# Side-chain requirements of a nanobody against an ESX-1 secretion-associated protein

The target is an ESX-1 secretion-associated protein from Streptomyces.

Target sequence: MSKEEACATVDAALGRLEVPLQLLADGGTPVSWVDDYRDGAKTFHKVGKEGPGTVGYFAEGLGGDLDRLVTALDGQQTAAAKAIGDVVTNRARNLKGACARD

Starting nanobody, numbered sequentially along the chain: EVQLVESGGGLVQPGGSLTLSCAASGSISSFLLMAWYRQAPGKKRELVAGIANDGFINYMDSVKGRFTISRDNAKNSVYLQMNSLRAEDTAVYYCAALNLSEDDRDYWGQGTLVTVSS

Backbone model:
């Protein structure tokens, strides 16, 4: 996977998570958005495996963060889910930075 | 302005170990990512290991379980412990301090050579 392909994939996946993550930050946990987090996690793990350099480095981290978010939501651990959502948001910023620079 | 100086490279037999050190001339805690890269002759430079400012650590697949990155912010130093070395690990190893920002500089060391050979 080229950097250009990886970063296009990242941008699309982050776009799909924008509303779910905002609503999580606002205290919402609708079941229909857990699948969005799962799909996002799969996408970022693929980029982590196939993507180059720091893009792959941070994408793998984000995939892991989303896996932990899904686990917290499935376990109805609302406070943990909100805290992990903050980690996801911060790692997404780092990943955008890696795409803009490399 | 930060200068990075690598040390600890050398000639080692397959299965051997080396510890690489990266000494910074200033604080490293503000950089987004402290990383080790390597470049073998005729190949592209590749990310080997990184430690982010929030403590996240990741490795390239071929070194997982053999290499360990660590950081000592008080000494402004980053380390790479390399165990179970293989011929394919032969490269010049570079320390990098990355901001991953269009407005801020990234800093690179001059490299230290690691040769794994019988």
């Amino acid at each position: 996977m080229s950097k250009e392909e990886a970063c296009a994939t990242v941008d699309a996946a982050l776009g799909r998570l924008e509303v779910p993550l905002q609503l999580l930050a606002d205290g919402g946990t609708p079941v229909s958005w857990v699948d969005d987090y799962r799909d996002g996690a799969k996408t970022f793990h693929k980029v982590g495996k196939e993507g180059p350099g720091t893009v792959g480095y941070f994408a793998e981290g984000l995939g892991g963060d989303l896996d932990r978010l899904v686990t917290a939501l499935d376990g109805q651990q609302t406070a943990a889910a909100k805290a992990i959502g903050d980690v996801v948001t911060n790692r997404a910023r780092n990943l955008k930075g890696a795409c803009a620079r490399d | 302005e930060v200068q990075l100086v690598e040390s600890g490279g050398g000639l080692v037999q397959p299965g051997g170990s080396l510890t690489l050190s990266c000494a910074a001339s200033g604080s490293i805690s503000s950089f987004l990512l402290m990383a080790w890269y390597r470049q073998a002759p005729g190949k592209k430079r590749e990310l080997v290991a990184g430690i982010a400012n929030d403590g996240f650590i990741n490795y390239m697949d071929s070194v997982k379980g053999r290499f360990t990155i660590s950081r000592d912010n008080a000494k402004n130093s980053v380390y790479l412990q390399m165990n179970s070395l293989r011929a394919e690990d032969t490269a010049v190893y570079y320390c990098a301090a990355l901001n991953l920002s269009e407005d801020d500089r990234d800093y690179w060391g001059q490299g230290t050579l690691v040769t794994v050979s019988s």

Every structure and binding outcome described here comes from prediction, and none has been measured.

## Packing contacts in CDR3 and CDR2

The first mutant carries L100F in CDR3. Judged against the starting design, which is the incumbent, its predicted hold on the target is far looser. Binder L100 rests against target T54, F58, A98 and R101, whereas the phenylalanine mutant cannot be placed on the target with confidence. The larger ring may be hard to accommodate while the rest of the binder stays as it is, although no reliable structure shows a clash.

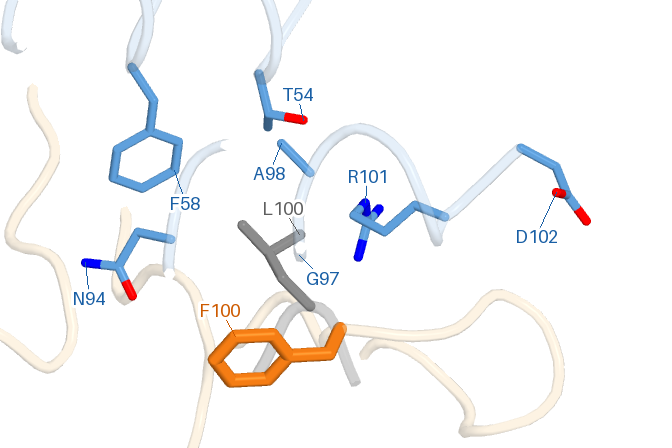
The L100F edit near target T54, F58, A98 and R101, with the old side chain in gray, the new one in orange and target residues in blue. Each close-up shows one of several predicted models, with close polar atoms joined by dashes; only those that persist from model to model count as bonds in the text.

F56S, in CDR2, is likely a large setback. In the incumbent, binder F56 lies against target Y57, G61 and R91 and forms a backbone hydrogen bond with Y57. With serine, no dependable binding arrangement emerges. A phenyl ring can cover the flat surface that a glycine leaves on a helix, and a small polar side chain presumably leaves that surface bare.

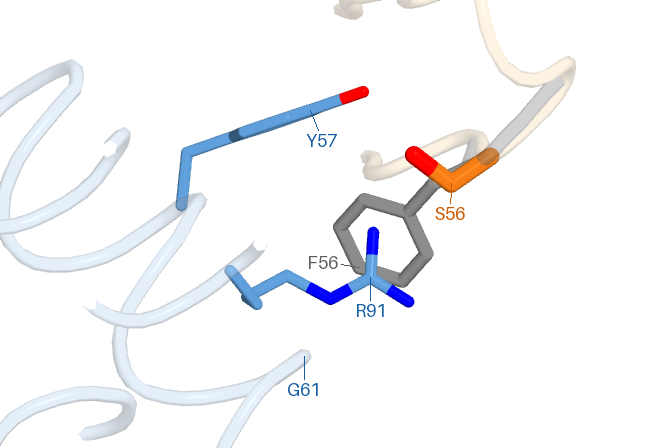
The F56S edit, laid onto the incumbent's pose, beside target Y57, G61 and R91.

When CDR2 is modified through G50L, the computed affinity falls steeply. Binder G50 makes a backbone hydrogen bond with target Y57, and the leucine mutant has no well-defined position on the target. Because binder L33, L47, F56 and N58 also gather around this tyrosine, the absence of a side chain at position 50 probably provides the room it needs.

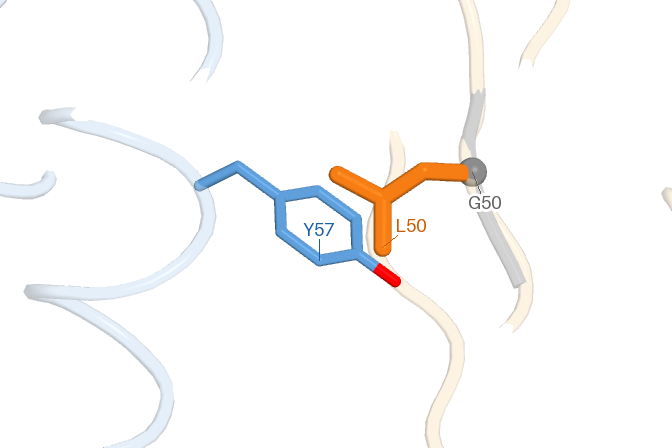
The G50L edit, superimposed on the incumbent's pose, next to target Y57.

## CDR1 and the aromatic position in CDR2

The L32Q edit in CDR1 is roughly neutral for predicted binding. Binder L32 packs against target F58 and N94, while glutamine only grazes them, and binder L100 also loses its packing against target T54. Close hydrophobic contact from position 32 therefore seems dispensable. The starting design remains the incumbent.

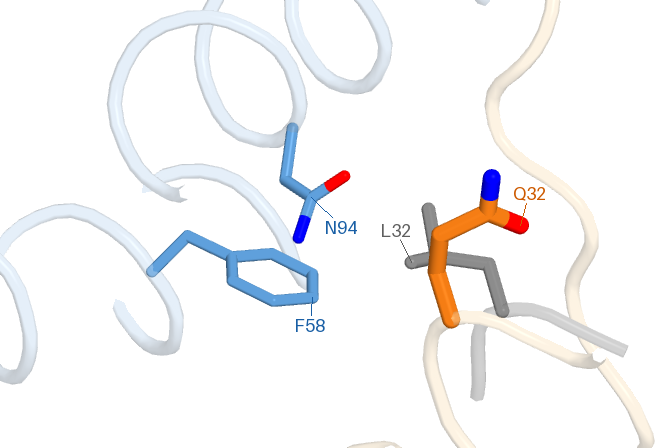
The L32Q edit beside target F58 and N94.

In the presence of L32Y and L33M in CDR1 and D104E in CDR3, modelled binding appears greatly diminished. In the incumbent, binder L32 meets target F58 and N94, binder L33 meets target Y57 and F58, and binder D104 has no lasting contact. The mutant yields no trustworthy pose. Reshaping both leucines beside the target's aromatic pair is a plausible cause, but the effects of the three edits cannot be separated.

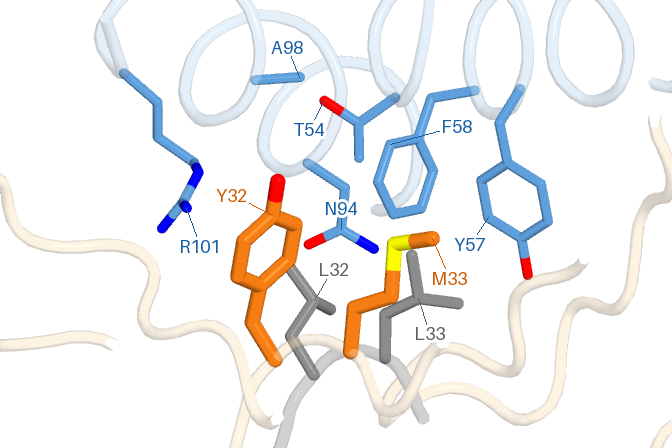
The L32Y and L33M edits, with target residues including Y57, F58 and N94.

The next mutant combines L32Y, F56L and L98D, one edit in each CDR, and the predicted effect is a looser hold. Its placement is uncertain, so only the former contacts can be described. The edits affect the binder's contact with target F58 and N94, remove the ring that covers target Y57, G61 and R91, and put a charge where binder L98 brushes target T54. Any of these could contribute.

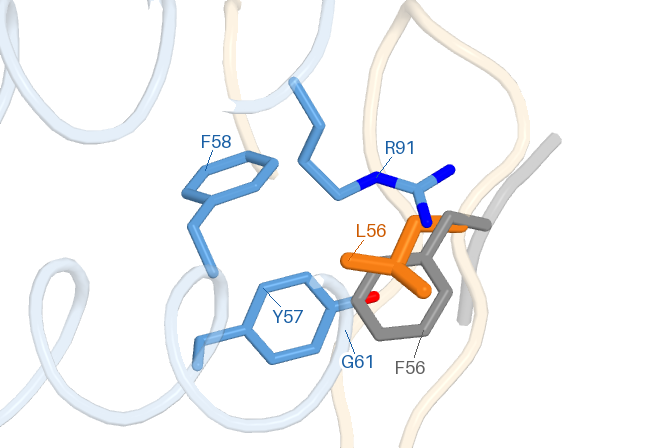
The F56L edit among target Y57, F58, G61 and R91.

Compared with the incumbent, the F56M mutant is expected to hold the target far more loosely. The packing of binder F56 against target Y57, G61 and R91 gives way to a complex with no settled geometry. Methionine is hydrophobic and fairly large, so this result, taken with that of serine, suggests that the site depends on the flat, rigid shape of phenylalanine as well as its nonpolar character.

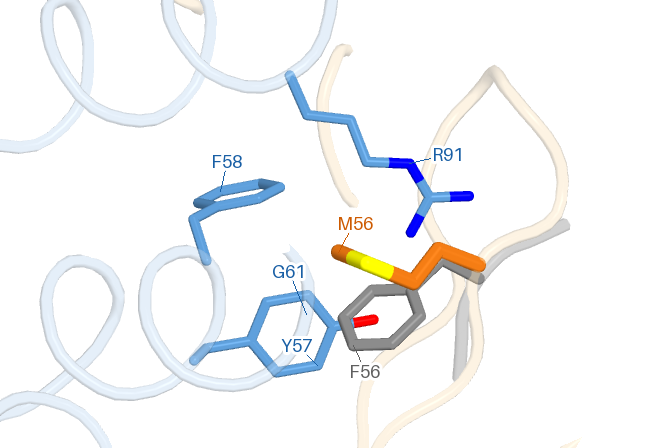
The F56M edit with target Y57, F58, G61 and R91.

## Polar positions in CDR3, with edits in CDR2

D106W, in CDR3, is likely a major step backward. Binder D106 forms a salt bridge with target R101, a loop residue, and the tryptophan mutant is not docked with any certainty. An indole cannot supply the negative charge that complements arginine. The lost charge pair, the added bulk or both may be responsible.

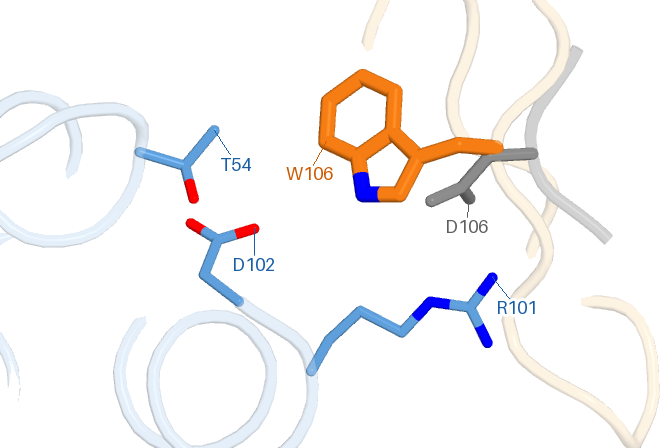
The D106W edit, laid onto the incumbent's pose, near target T54, R101 and D102.

With the binder modified through I51F in CDR2 and S101G and E102Q in CDR3, its predicted affinity holds about steady. Binder position 51 skims target Y57 as either isoleucine or phenylalanine. Binder S101 gives up a faint contact with target R101, and binder position 102 has no steady partner before or after. Elsewhere, binder L33 stops packing against target F58. The edited side chains seem peripheral, and none of the edits is carried forward.

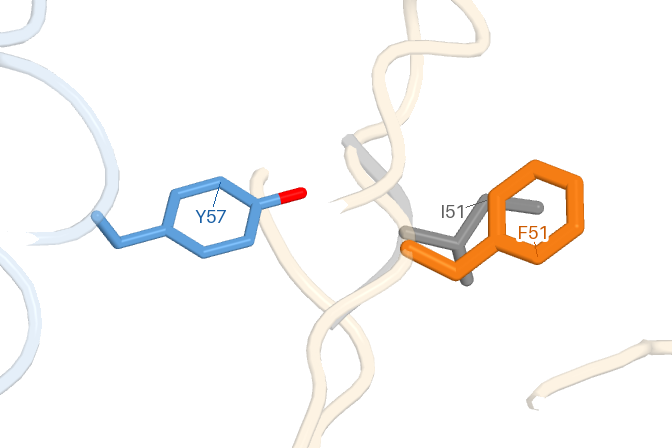
The I51F edit alongside target Y57.

The E102W edit in CDR3 badly hurts computed binding. Binder E102 makes no persistent contact with the target, yet the tryptophan mutant lacks a credible bound pose, so the contacts do not explain the result. Since glutamine is tolerated here in the preceding mutant, an effect of the bulky ring on the loop seems more likely than a need for negative charge.

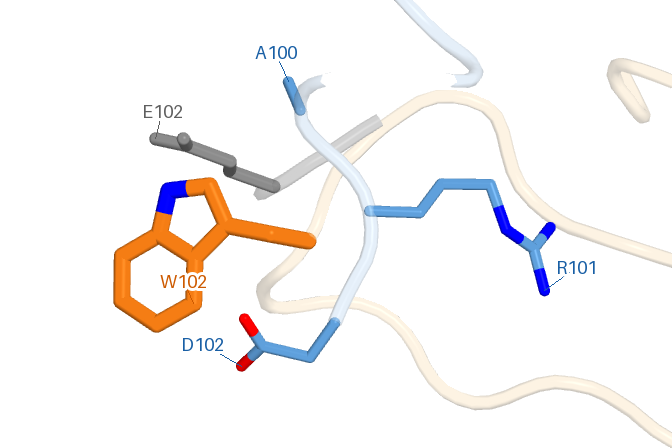
The E102W edit, shown with target A100, R101 and D102.

With F56Y, E102K and D106A present together, predicted binding appears much weaker. No reliable complex is obtained. The edits add a hydroxyl to the ring facing target Y57, G61 and R91, reverse a charge in CDR3, and remove the carboxylate that pairs with target R101. The outcome agrees with the sensitivity of these binder positions to single edits, but it does not establish how tyrosine alone would fare at position 56.

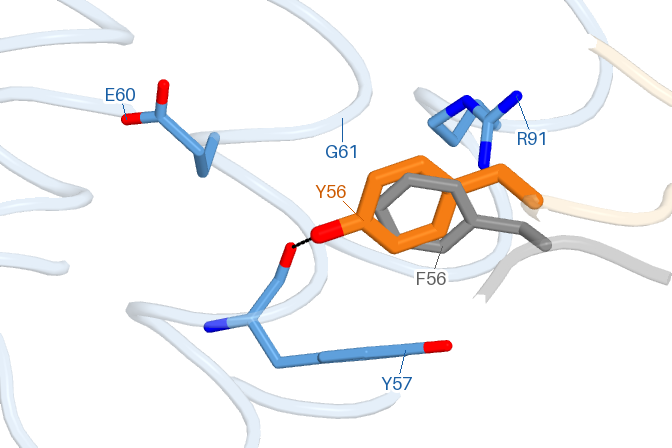
The F56Y edit beside target Y57, E60, G61 and R91.

## The loops along target R91 to R101

The next edits are L32N in CDR1 and L100F and R105S in CDR3, and their predicted effect is a tighter hold. Binder F100 keeps the leucine's contacts with target T54, F58, A98 and R101 and extends to G97. Binder N32 packs against target N94 but no longer against F58, while position 105 has no steady contact in either form. Binder N99 also gains a backbone hydrogen bond with target R101. This mutant becomes the incumbent, and all three edits are carried forward.

Because L100F alone is strongly unfavorable in the predictions, its effect evidently depends on one or both accompanying edits. Binder L32 and L100 both contact target F58 in the starting design, so withdrawing position 32 from that residue may make room for the ring. A contribution from R105S, perhaps through loop shape or charge, cannot be excluded.

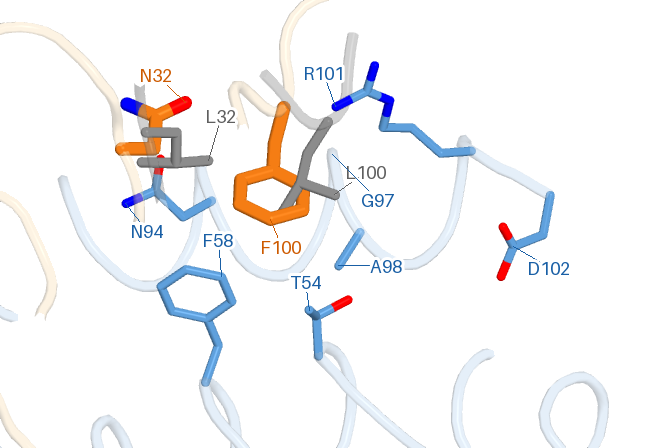
The L100F and L32N edits among target T54, F58, N94, G97, A98 and R101.

Judged against this new incumbent, the S101D mutant has a firmer modelled hold. Binder S101, in CDR3, has no stable target contact in this background, whereas aspartate comes into light contact with target R93. Attraction between the carboxylate and the arginine is a reasonable explanation, since opposite charges can interact without close packing. S101D joins the incumbent.

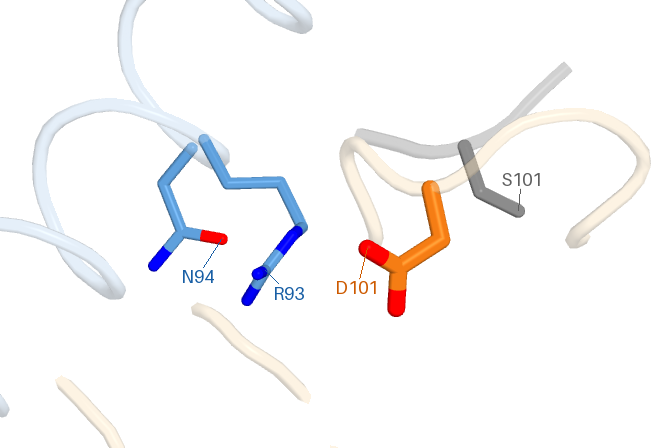
The S101D edit near target R93 and N94.

L98I, also in CDR3, is likely a severe setback. Leucine and isoleucine both make only glancing contact with target T54 and R101, and the differences lie elsewhere. Backbone hydrogen bonds are lost between binder A52 and target Y57 and between binder N99 and target R101. Meanwhile, binder N32 and N53 gain hydrogen bonds to target N94, and binder A52 packs against target F58. Isoleucine branches closer to the backbone and may shift the loops into an arrangement whose new contacts do not repay the lost ones. L98 is retained.

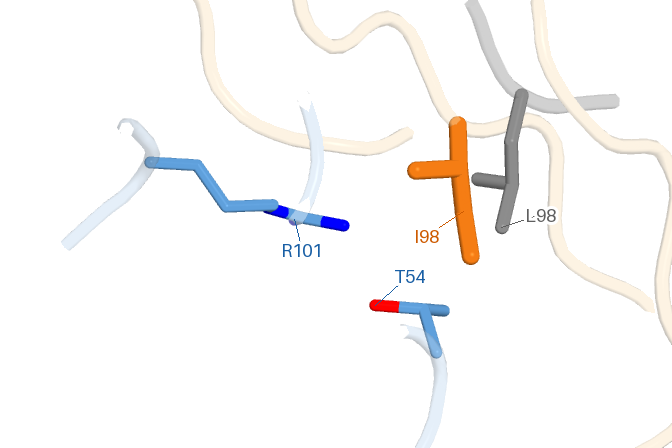
The L98I edit with target T54 and R101.

Modifying CDR2 through F56G makes the expected affinity fall sharply. In the incumbent, binder F56 still covers target Y57, G61 and R91 and keeps its backbone hydrogen bond with Y57, but the glycine mutant cannot be positioned reliably. Glycine removes the side chain and loosens the backbone, and the contacts added in CDR3 apparently cannot compensate.

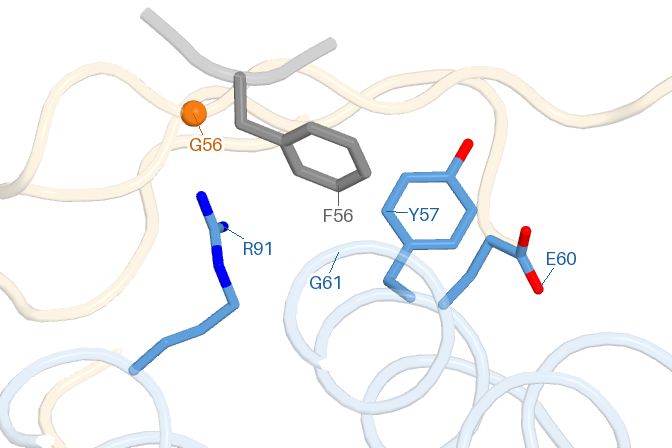
The F56G edit next to target Y57, E60, G61 and R91.

The N32Q edit in CDR1 helps predicted binding. In the incumbent, binder N32 now touches target N94 only lightly, and glutamine does the same, so the contacts offer no explanation for the gain. The longer side chain keeps the amide while giving it more reach. Glutamine is thus comparable to leucine in the starting background but preferred to asparagine in this one, and the edit is kept.

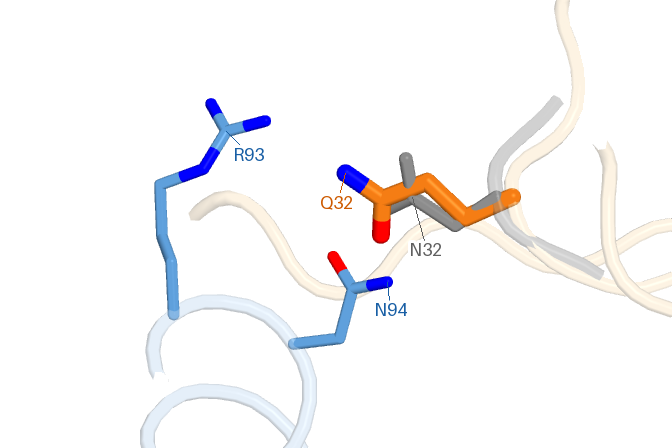
The N32Q edit beside target R93 and N94.

## The assembled interface

The best design of the series differs from the start by L32Q, L100F, S101D and R105S. It is predicted to bind far better than the starting nanobody, and its interface is modelled with confidence.

Its sequence is: EVQLVESGGGLVQPGGSLTLSCAASGSISSFQLMAWYRQAPGKKRELVAGIANDGFINYMDSVKGRFTISRDNAKNSVYLQMNSLRAEDTAVYYCAALNFDEDDSDYWGQGTLVTVSS

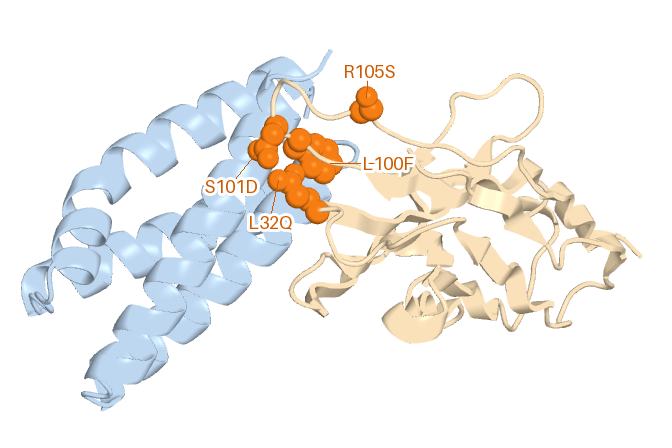
The whole final complex, with the target in pale blue, the binder in pale orange and the side chains that differ from the start as orange spheres.

The predictions favor a binder that closely surrounds target Y57. Binder L33, framework L47, F56 and N58 pack against this tyrosine, while G50, A52 and F56 form backbone hydrogen bonds with it. Position 50 is best left as glycine rather than filled with leucine. Position 56 favors phenylalanine, for which serine, methionine and glycine are all poor substitutes.

The neighboring patch of target T54, F58, G97, A98 and R101 takes a hydrophobic side chain from binder position 100. Phenylalanine is favored there in the company of an amide at position 32 and serine at position 105, but not as a lone edit. Around these packed regions, the predictions favor acidic residues opposite the target's arginines: in the final model, binder D54, D101 and D106 form salt bridges with target R91, R93 and R101, respectively.

The edits to avoid are those that take the ring from binder position 56, crowd position 50 or trade the charge at position 106 for bulk. Isoleucine at position 98 and tryptophan at position 102 are also strongly disfavored, which shows that a CDR3 residue with little direct contact can still matter greatly to predicted binding.